# Mutations in a minibinder against a bacterial acyl-CoA dehydrogenase

Target, bacterial acyl-CoA dehydrogenase: MSFTADIKPLFREEDRSAMDFAFDLWSYDDVKTNAALILERVADGTMPCDETWGDDKLQRLRTWIADGCPP

Starting minibinder: MKEKLIKIKSKLESLLAEVKKNGEVNQKKEFSEIVDQLKKMLKEDKSLPAFSIGLLGAQLKYLAKVKKGQSIERPILRLKVAIEILEKIIAQQ

Predicted complex (target, then binder):
């Protein structure tokens, strides 16, 4: 499992654009540094604003974090 | 910086009350102006939590783009979420 192939595609370009004044959802370093908080926010429905992540996306992010956030 | 965040929270609470009263989002420019203010604050103080500020801004950008005639339930939820995010940021200051 890798960030580029498996995690970055979970974030749409519109998701990236909404936050890019402060934070880059397509940056490995940004996402790795905040991984636990990002998981919390997608799991509780806070992000994205227009839909809720399903179990498949949540489990993929959880697995990536458990694997030590591989690039 | 905390005082500026508290003023923004008061403004968001006022906007929430107006949306509930009016049944629609009429003050879209004010949400965009707050995003601009948050951007400036991040440049001034790098200790602000960038992810949380970004997430707050995403809620406000959504509110700035709400269409006329759209159901008000999701906009009200997103404005409440914005206030909650901001409360957590303030508590960290």
């Amino acid at each position: 499992m890798s960030f580029t192939a498996d995690i970055k595609p979970l974030f749409r370009e519109e998701d990236r654009s909404a936050m890019d004044f402060a934070f880059d959802l397509w940056s490995y370093d940004d996402v790795k540094t905040n991984a636990a908080l990002i998981l919390e926010r997608v799991a509780d429905g806070t992000m994205p604003c227009d839909e809720t992540w399903g179990d498949d996306k949540l489990q993929r992010l959880r697995t990536w974090i458990a694997d030590g956030c591989p690039p | 910086m905390k005082e500026k965040l508290i003023k923004i929270k008061s403004k968001l609470e006022s906007l929430l009350a107006e949306v509930k009263k009016n049944g629609e989002v009429n003050q879209k420019k004010e949400f965009s102006e707050i995003v601009d203010q948050l951007k400036k604050m991040l440049k001034e103080d790098k200790s602000l939590p960038a992810f949380s500020i970004g997430l707050l801004g995403a809620q406000l950008k959504y509110l700035a783009k709400v269409k006329k005639g759209q159901s008000i339930e999701r906009p009200i939820l997103r404005l409440k979420v914005a206030i909650e995010i901001l409360e957590k940021i303030i508590a960290q200051q």

All structures and outcomes here are predictions from modelled target–binder complexes, not measurements.

## Round 1: V81→I, K88→E

With V81→I and K88→E in helix 4, the binder scores above the starting design. K88 places a positive charge near target R41, whereas E88 forms a salt bridge with it. I81, like the valine, only grazes target T46. Turning repulsion into attraction is the likelier source of the gain, though neither mutation is tested alone. This variant becomes the parent sequence.

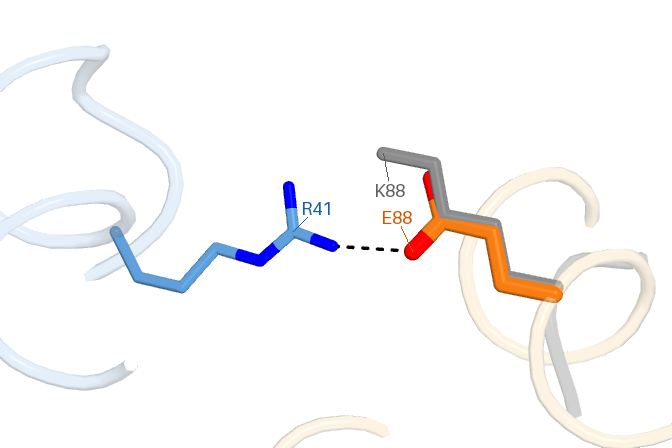
K88→E beside target R41, with the old side chain gray, the new one orange and target residues blue. Each close-up shows one of several predicted models, with close polar atoms joined by dashes; the description keeps to bonds found in a majority of the models.

## Round 2: A50→G, F51→I, L55→I

The helix 3 mutations A50→G, F51→I and L55→I score far below the parent sequence, which is retained. Binder F51 lies against a largely hydrophobic target patch comprising M19, F23, N34, L37, I38, R41 and M47. Isoleucine reaches only F23, N34 and L37. I55 also loses target T46, and G50 loses a slight contact with F23. The smaller side chain at 51 probably leaves the patch underfilled, while glycine and β-branched residues may also weaken the helix.

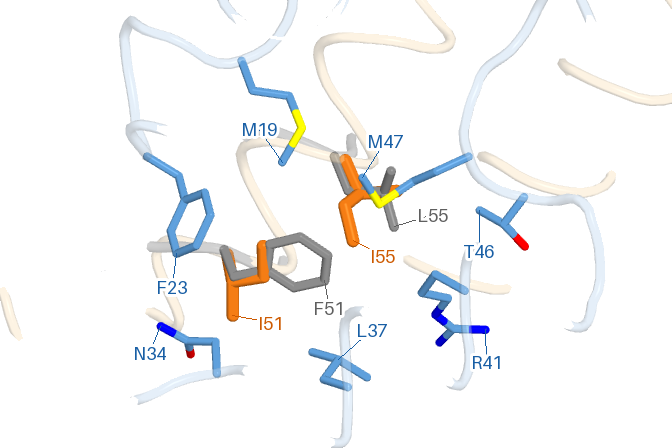
F51→I and L55→I with target M19, F23, L37, R41, T46 and M47.

## Round 3: K39→L, L55→M, Q59→S, I81→M

Combining K39→L, L55→M, Q59→S and I81→M is far inferior by the score, so the parent sequence stands. In helix 2, L39 keeps the lysine's contact with target F21. M55 adds target M19, and M81 sits more firmly against T46. Serine, however, loses the hydrogen bond from binder Q59, in helix 3, to the T46 backbone. That loss may outweigh the added nonpolar contact.

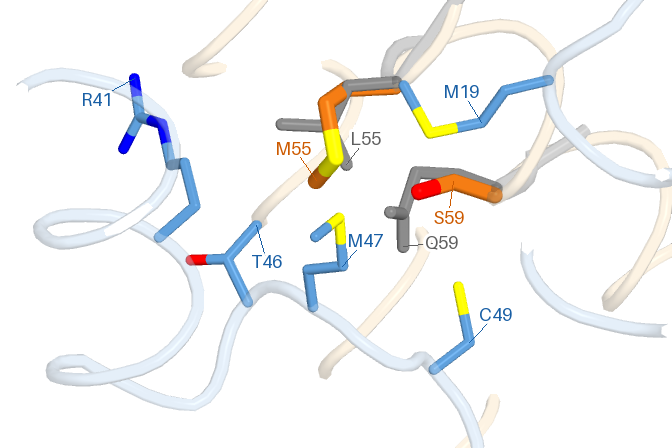
L55→M and Q59→S near target M19, R41, T46, M47 and C49.

## Round 4: I6→E, S14→K, A58→S, Q70→M

The variant bearing I6→E, S14→K, A58→S and Q70→M scores about level with the parent sequence and is not adopted. Binder positions 6 and 14 in helix 1, and 70 in a loop, have no persistent target contact before or after. In helix 3, S58 rests on target A18 just as alanine does, consistent with the unchanged outcome.

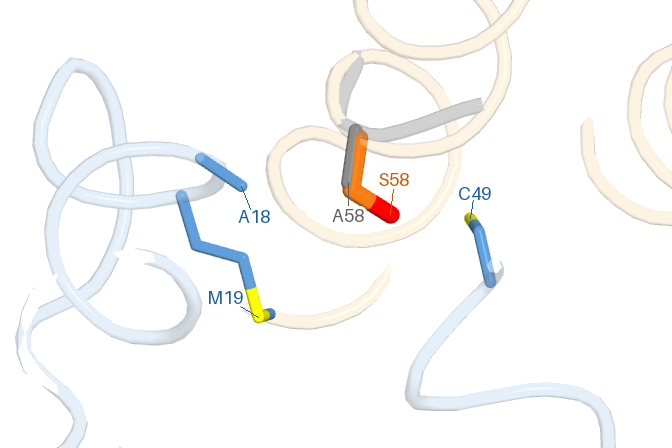
A58→S beside target A18, M19 and C49.

## Round 5: V35→I, I53→F, A58→W

Together, V35→I, I53→F and A58→W prove superior by the score and give the new parent sequence. Where binder A58 meets only target A18, the broad indole of W58 covers D15, A18, M19, M47, P48 and C49. Contact with target F21 meanwhile declines: I35 in helix 2 and K61 in helix 3 lose it, and F53 only brushes F21 and A22. The surface buried by tryptophan plausibly more than compensates.

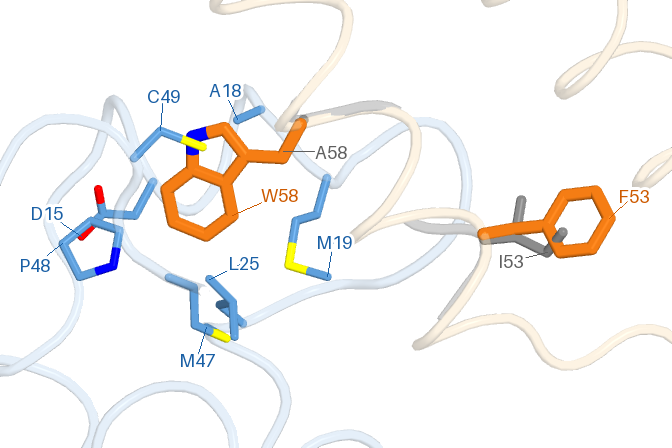
A58→W and I53→F with target D15, A18, M19, M47, P48 and C49.

## Round 6: F51→Q, R78→A, I85→L

With F51→Q, R78→A and I85→L, the design scores far below the parent sequence and is set aside. It cannot be placed reliably on the target, so any explanation rests on the old contacts. Glutamine replaces the ring that fills the hydrophobic patch. Alanine cannot supply the hydrogen bonds from binder R78, in helix 4, to the backbone of target G45, T46 and C49. Either loss could matter more than changing I85, which scarcely meets T46.

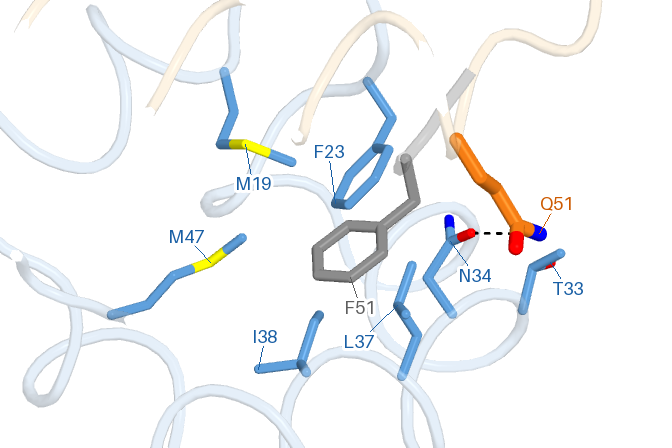
F51→Q among target M19, F23, N34, L37, I38 and M47.

## Round 7: I8→M, E33→I, Y62→F, K80→E

The set I8→M, E33→I, Y62→F and K80→E scores above the parent sequence and replaces it. Binder positions 8, 33 and 80, in helices 1, 2 and 4, make no lasting target contact in either form. In helix 3, F62 lies against target C49 as tyrosine does, and neighbouring K61 regains target F21. These small differences do not clearly explain the gain.

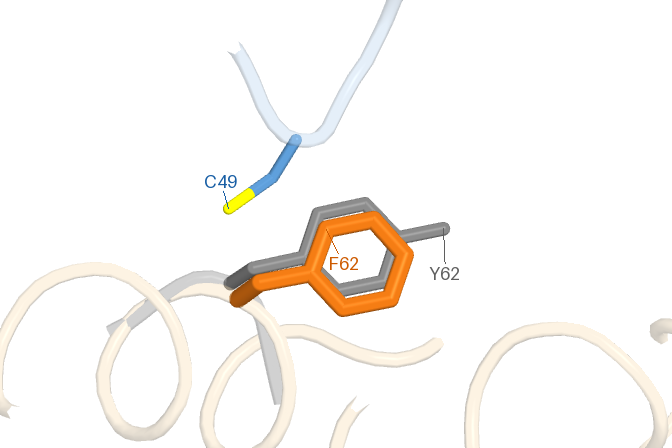
Y62→F beside target C49.

## Round 8: S14→K, K40→A, S52→D, W58→S

A design carrying S14→K, K40→A, S52→D and W58→S is far inferior by the score and is dropped. Binder positions 14, 40 and 52 have no stable target contacts, while S58 retains only target A18 from the tryptophan's wide footprint. Binder K61 exchanges its contact with target F21 for a salt bridge to D20. Read alongside rounds 4 and 5, this suggests that serine is an adequate substitute for alanine at 58 but a poor one for tryptophan.

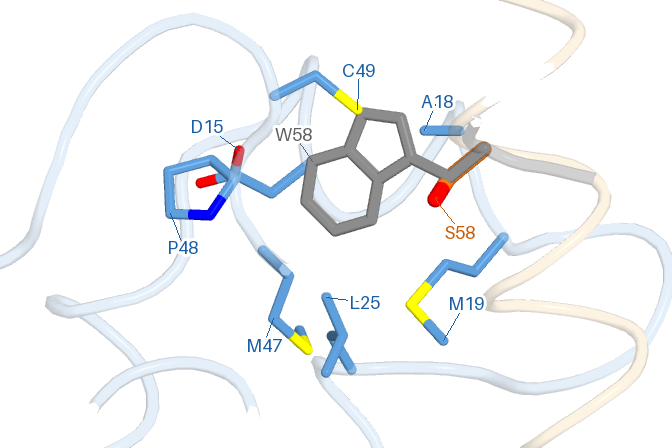
W58→S with target D15, A18, M19, M47, P48 and C49.

## Round 9: L42→E, F51→R, F53→M, E88→W

The mutations L42→E, F51→R, F53→M and E88→W score far below the parent sequence, which continues unchanged. No dependable binding mode emerges. Charges replace both binder L42, which sits in helix 2 against target F21 and A22, and F51, whose patch includes the positive R41. W88 cannot form the salt bridge to R41. Any of these could be responsible, while F53 has little contact to lose.

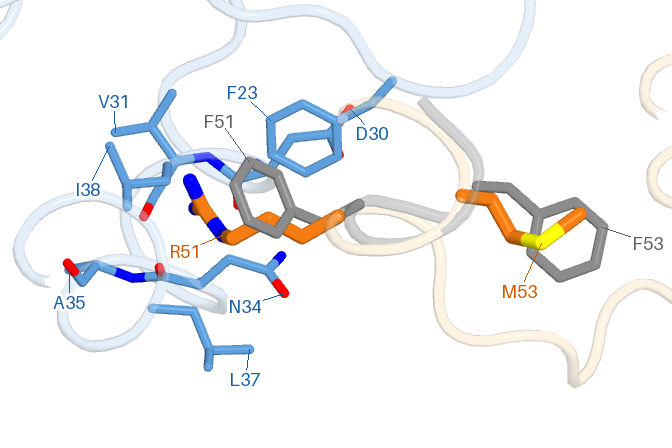
F51→R and F53→M, overlaid on the parent's pose, near target F23, N34, L37 and I38.

## Round 10: L55→Y, E88→A

Pairing L55→Y with E88→A is far inferior by the score, and neither is kept. Y55 stays against target R41 and M47 and forms hydrogen bonds with T46, including its backbone. Yet A88 gives up the R41 salt bridge, and binder Q59, K61 and R78 lose their bonds to the backbone of target T46, S17 and G45, respectively. The bulkier tyrosine may shift the interface, gaining its own bonds at the expense of others.

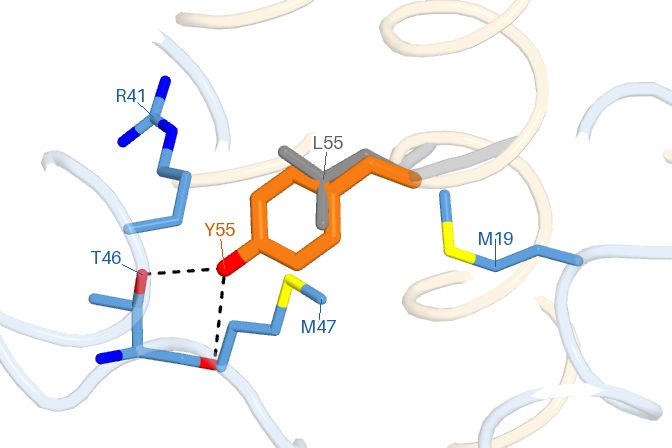
L55→Y beside target M19, R41, T46 and M47.

## Round 11: A50→W, K61→V, F62→M, I85→S

After A50→W, K61→V, F62→M and I85→S, the binder scores far below the parent sequence and is discarded. Its position on the target is uncertain. Binder K61 normally bonds to the backbone of target S17 and A18 and lies along A18 and F21, a reach that valine probably lacks. W50 might crowd target A22 and F23, and the other mutations alter contacts with C49 and T46, so the cause remains unresolved.

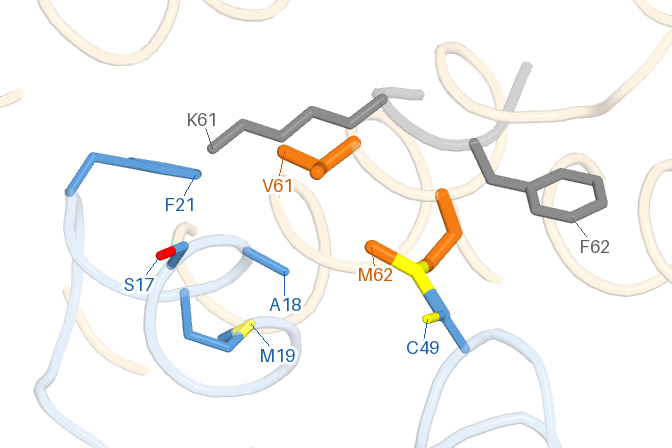
K61→V and F62→M near target S17, A18, F21 and C49.

## Round 12: K39→I, Q59→I, K61→A

Introducing K39→I, Q59→I and K61→A leaves the design far inferior by the score, and the parent sequence remains. I39 preserves contact with target F21. I59 loses the hydrogen bond to target T46 and only skims T46 and C49, while A61 makes no persistent contact. Binder R78 gains contact with T46, evidently not enough to compensate. As in round 3, losing Q59 accompanies a large decline, although shortening residue 61 may contribute too.

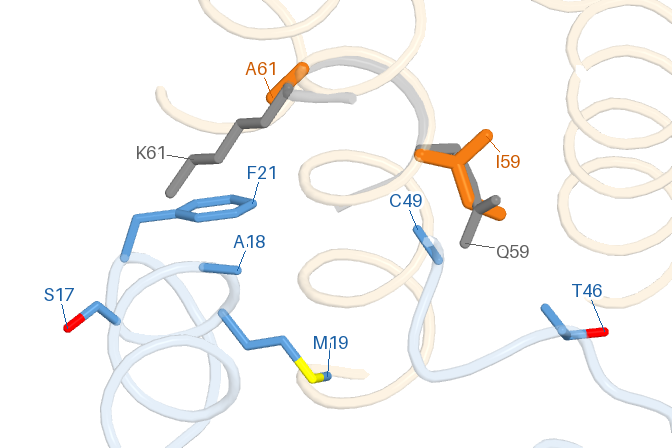
K61→A and Q59→I with target S17, A18, F21, T46 and C49.

## Round 13: L38→Q, F51→L, F62→K, E88→D

The combination of L38→Q, F51→L, F62→K and E88→D scores far below the parent sequence, lacks a reliable placement and is rejected. Leucine at binder position 51 is hydrophobic but lacks the ring's breadth, and the shorter D88 may struggle to reach target R41. Q38, in helix 2, and K62 bring polar groups to sites beside target F21 and C49. These possible costs cannot be separated.

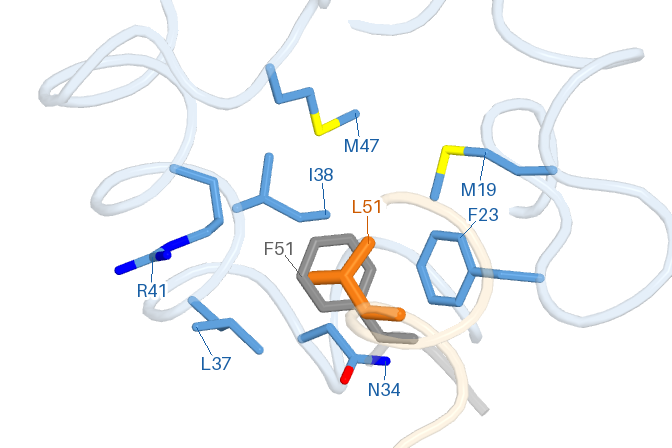
F51→L among target M19, F23, L37, I38, R41 and M47.

## Round 14: K28→D, F51→Y, W58→P

Far below the parent sequence is where K28→D, F51→Y and W58→P score, and none is carried forward. The modelled complex is uncertain. Proline removes the binder's indole and probably distorts helix 3, while Y51 adds a hydroxyl to a mostly nonpolar site. K28, in helix 2, has no regular target contact. Because proline could account for the whole decline, this round says little about tyrosine itself.

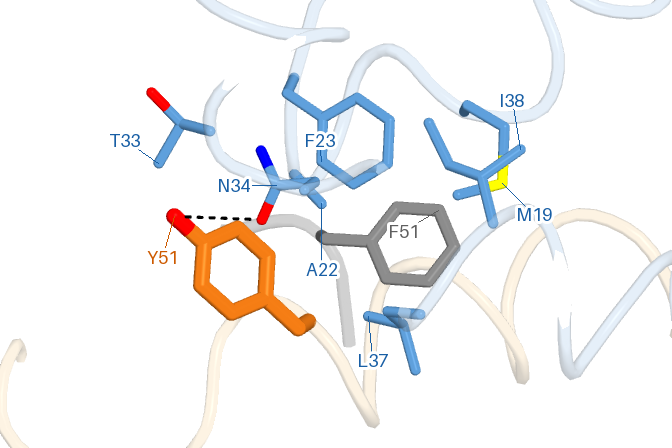
F51→Y near target M19, F23, N34, L37 and I38.

## Round 15: K39→L, F51→I, F53→L, R78→E

The variant with K39→L, F51→I, F53→L and R78→E is far inferior by the score and goes no further. No trustworthy pose is found. Binder I51 covers less of the target in round 2, and E78 cannot donate arginine's hydrogen bonds to the target backbone. Both seem likelier causes than L39, which keeps target F21 in round 3, or the change at peripheral position 53.

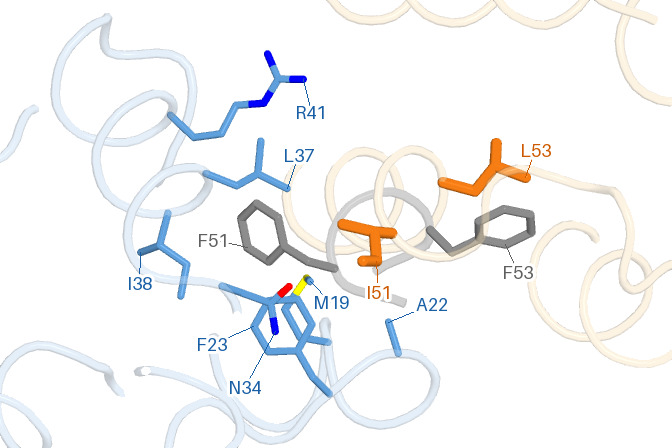
F51→I and F53→L with target M19, A22, F23, L37 and I38.

## Round 16: L38→F, L42→W, F51→E, E88→P

Applying L38→F, L42→W, F51→E and E88→P gives a score far below that of the parent sequence, which is kept. The binder's placement is again doubtful. E51 would bury a charge in the target's hydrophobic patch, and P88 removes the partner of target R41 while probably straining helix 4. The larger rings at 38 and 42 may also crowd target F21.

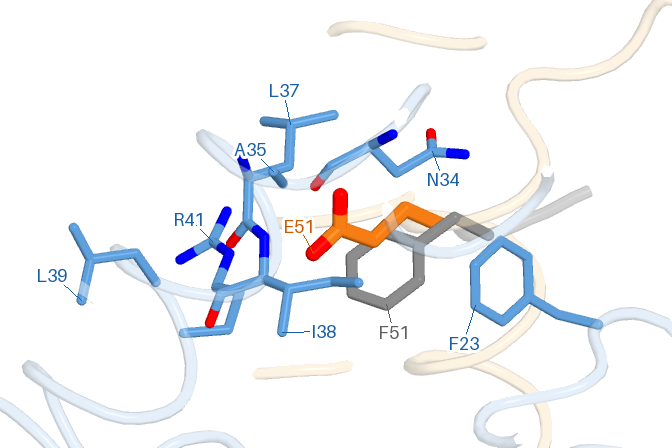
F51→E, overlaid on the parent's pose, near target F23, N34, L37, I38 and R41.

## Round 17: L38→H, K39→E, R78→Y

By the score, L38→H, K39→E and R78→Y are far inferior to the parent sequence and are not retained. The complex is unresolved even with binder F51 and W58 intact. Tyrosine is unlikely to reproduce the bonds from R78 to the backbone of target G45, T46 and C49, although H38 and E39 also change the binder's surface beside target F21.

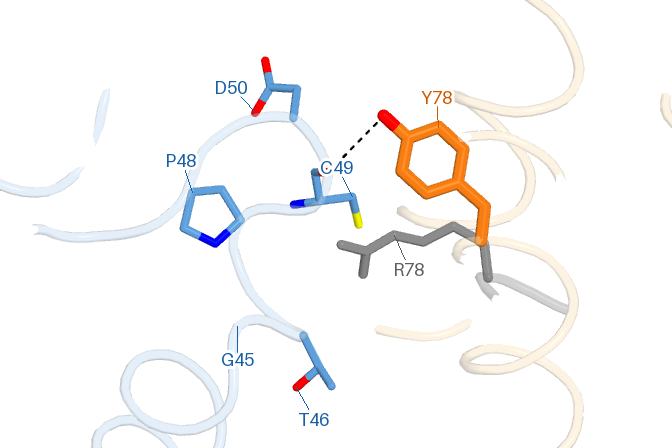
R78→Y beside target G45, T46, P48, C49 and D50.

## Round 18: K61→M, F62→Y, R74→T

With K61→M, F62→Y and R74→T, the design scores about the same as the parent sequence, which stays in place. M61 loses the backbone hydrogen bonds but still lies along target A18 and F21, suggesting that length matters more than charge here. Y62 keeps target C49, so removing its hydroxyl may not explain the gain in round 7. T74, in helix 4, gives up faint contacts with C49 and D50, and binder F51 loses target N34, with no evident cost.

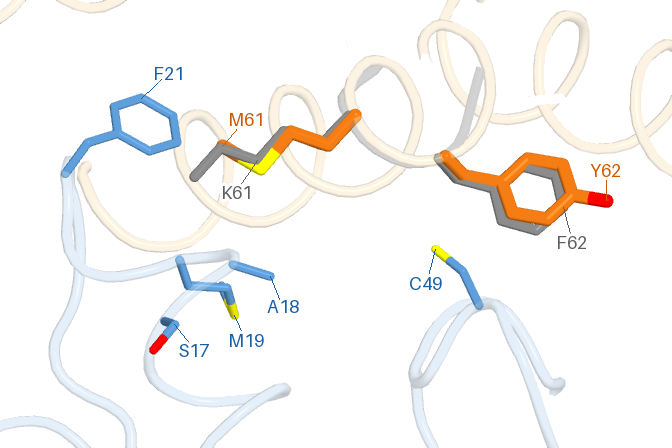
K61→M and F62→Y near target S17, A18, F21 and C49.

## The final design and the target's preferences

The best design is that of round 7, which also carries the mutations from rounds 1 and 5. It scores far above the starting design, and its interface is predicted with confidence.

Final minibinder: MKEKLIKMKSKLESLLAEVKKNGEVNQKKEFSIIIDQLKKMLKEDKSLPAFSFGLLGWQLKFLAKVKKGQSIERPILRLEIAIEILEEIIAQQ

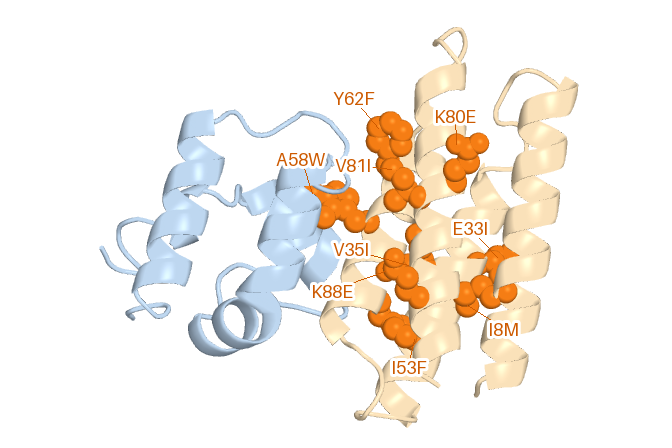
The final complex, with the target pale blue, the binder pale orange and side chains that differ from the start as orange spheres.

The predictions favor a hydrophobic centre on binder helix 3: phenylalanine at 51 against target M19, F23, L37, I38 and M47, leucine at 55 beside R41, T46 and M47, and tryptophan at 58 spanning A18 to the M47–C49 loop. Around this centre, they favor Q59 and R78 as hydrogen-bond donors to the target's G45–C49 backbone, and glutamate at 88 opposite R41. Position 61 appears to need a long side chain, lysine or methionine, and 62 accepts phenylalanine or tyrosine. Binder K39 and L42 cover target F21, while I81 rests on T46.

Since mutations always come in groups, these assignments remain inferences. The predictions argue against smaller or polar residues at 51, shrinking W58, removing the donors at 59 and 78, placing proline in the interface helices, and setting a positive charge opposite target R41.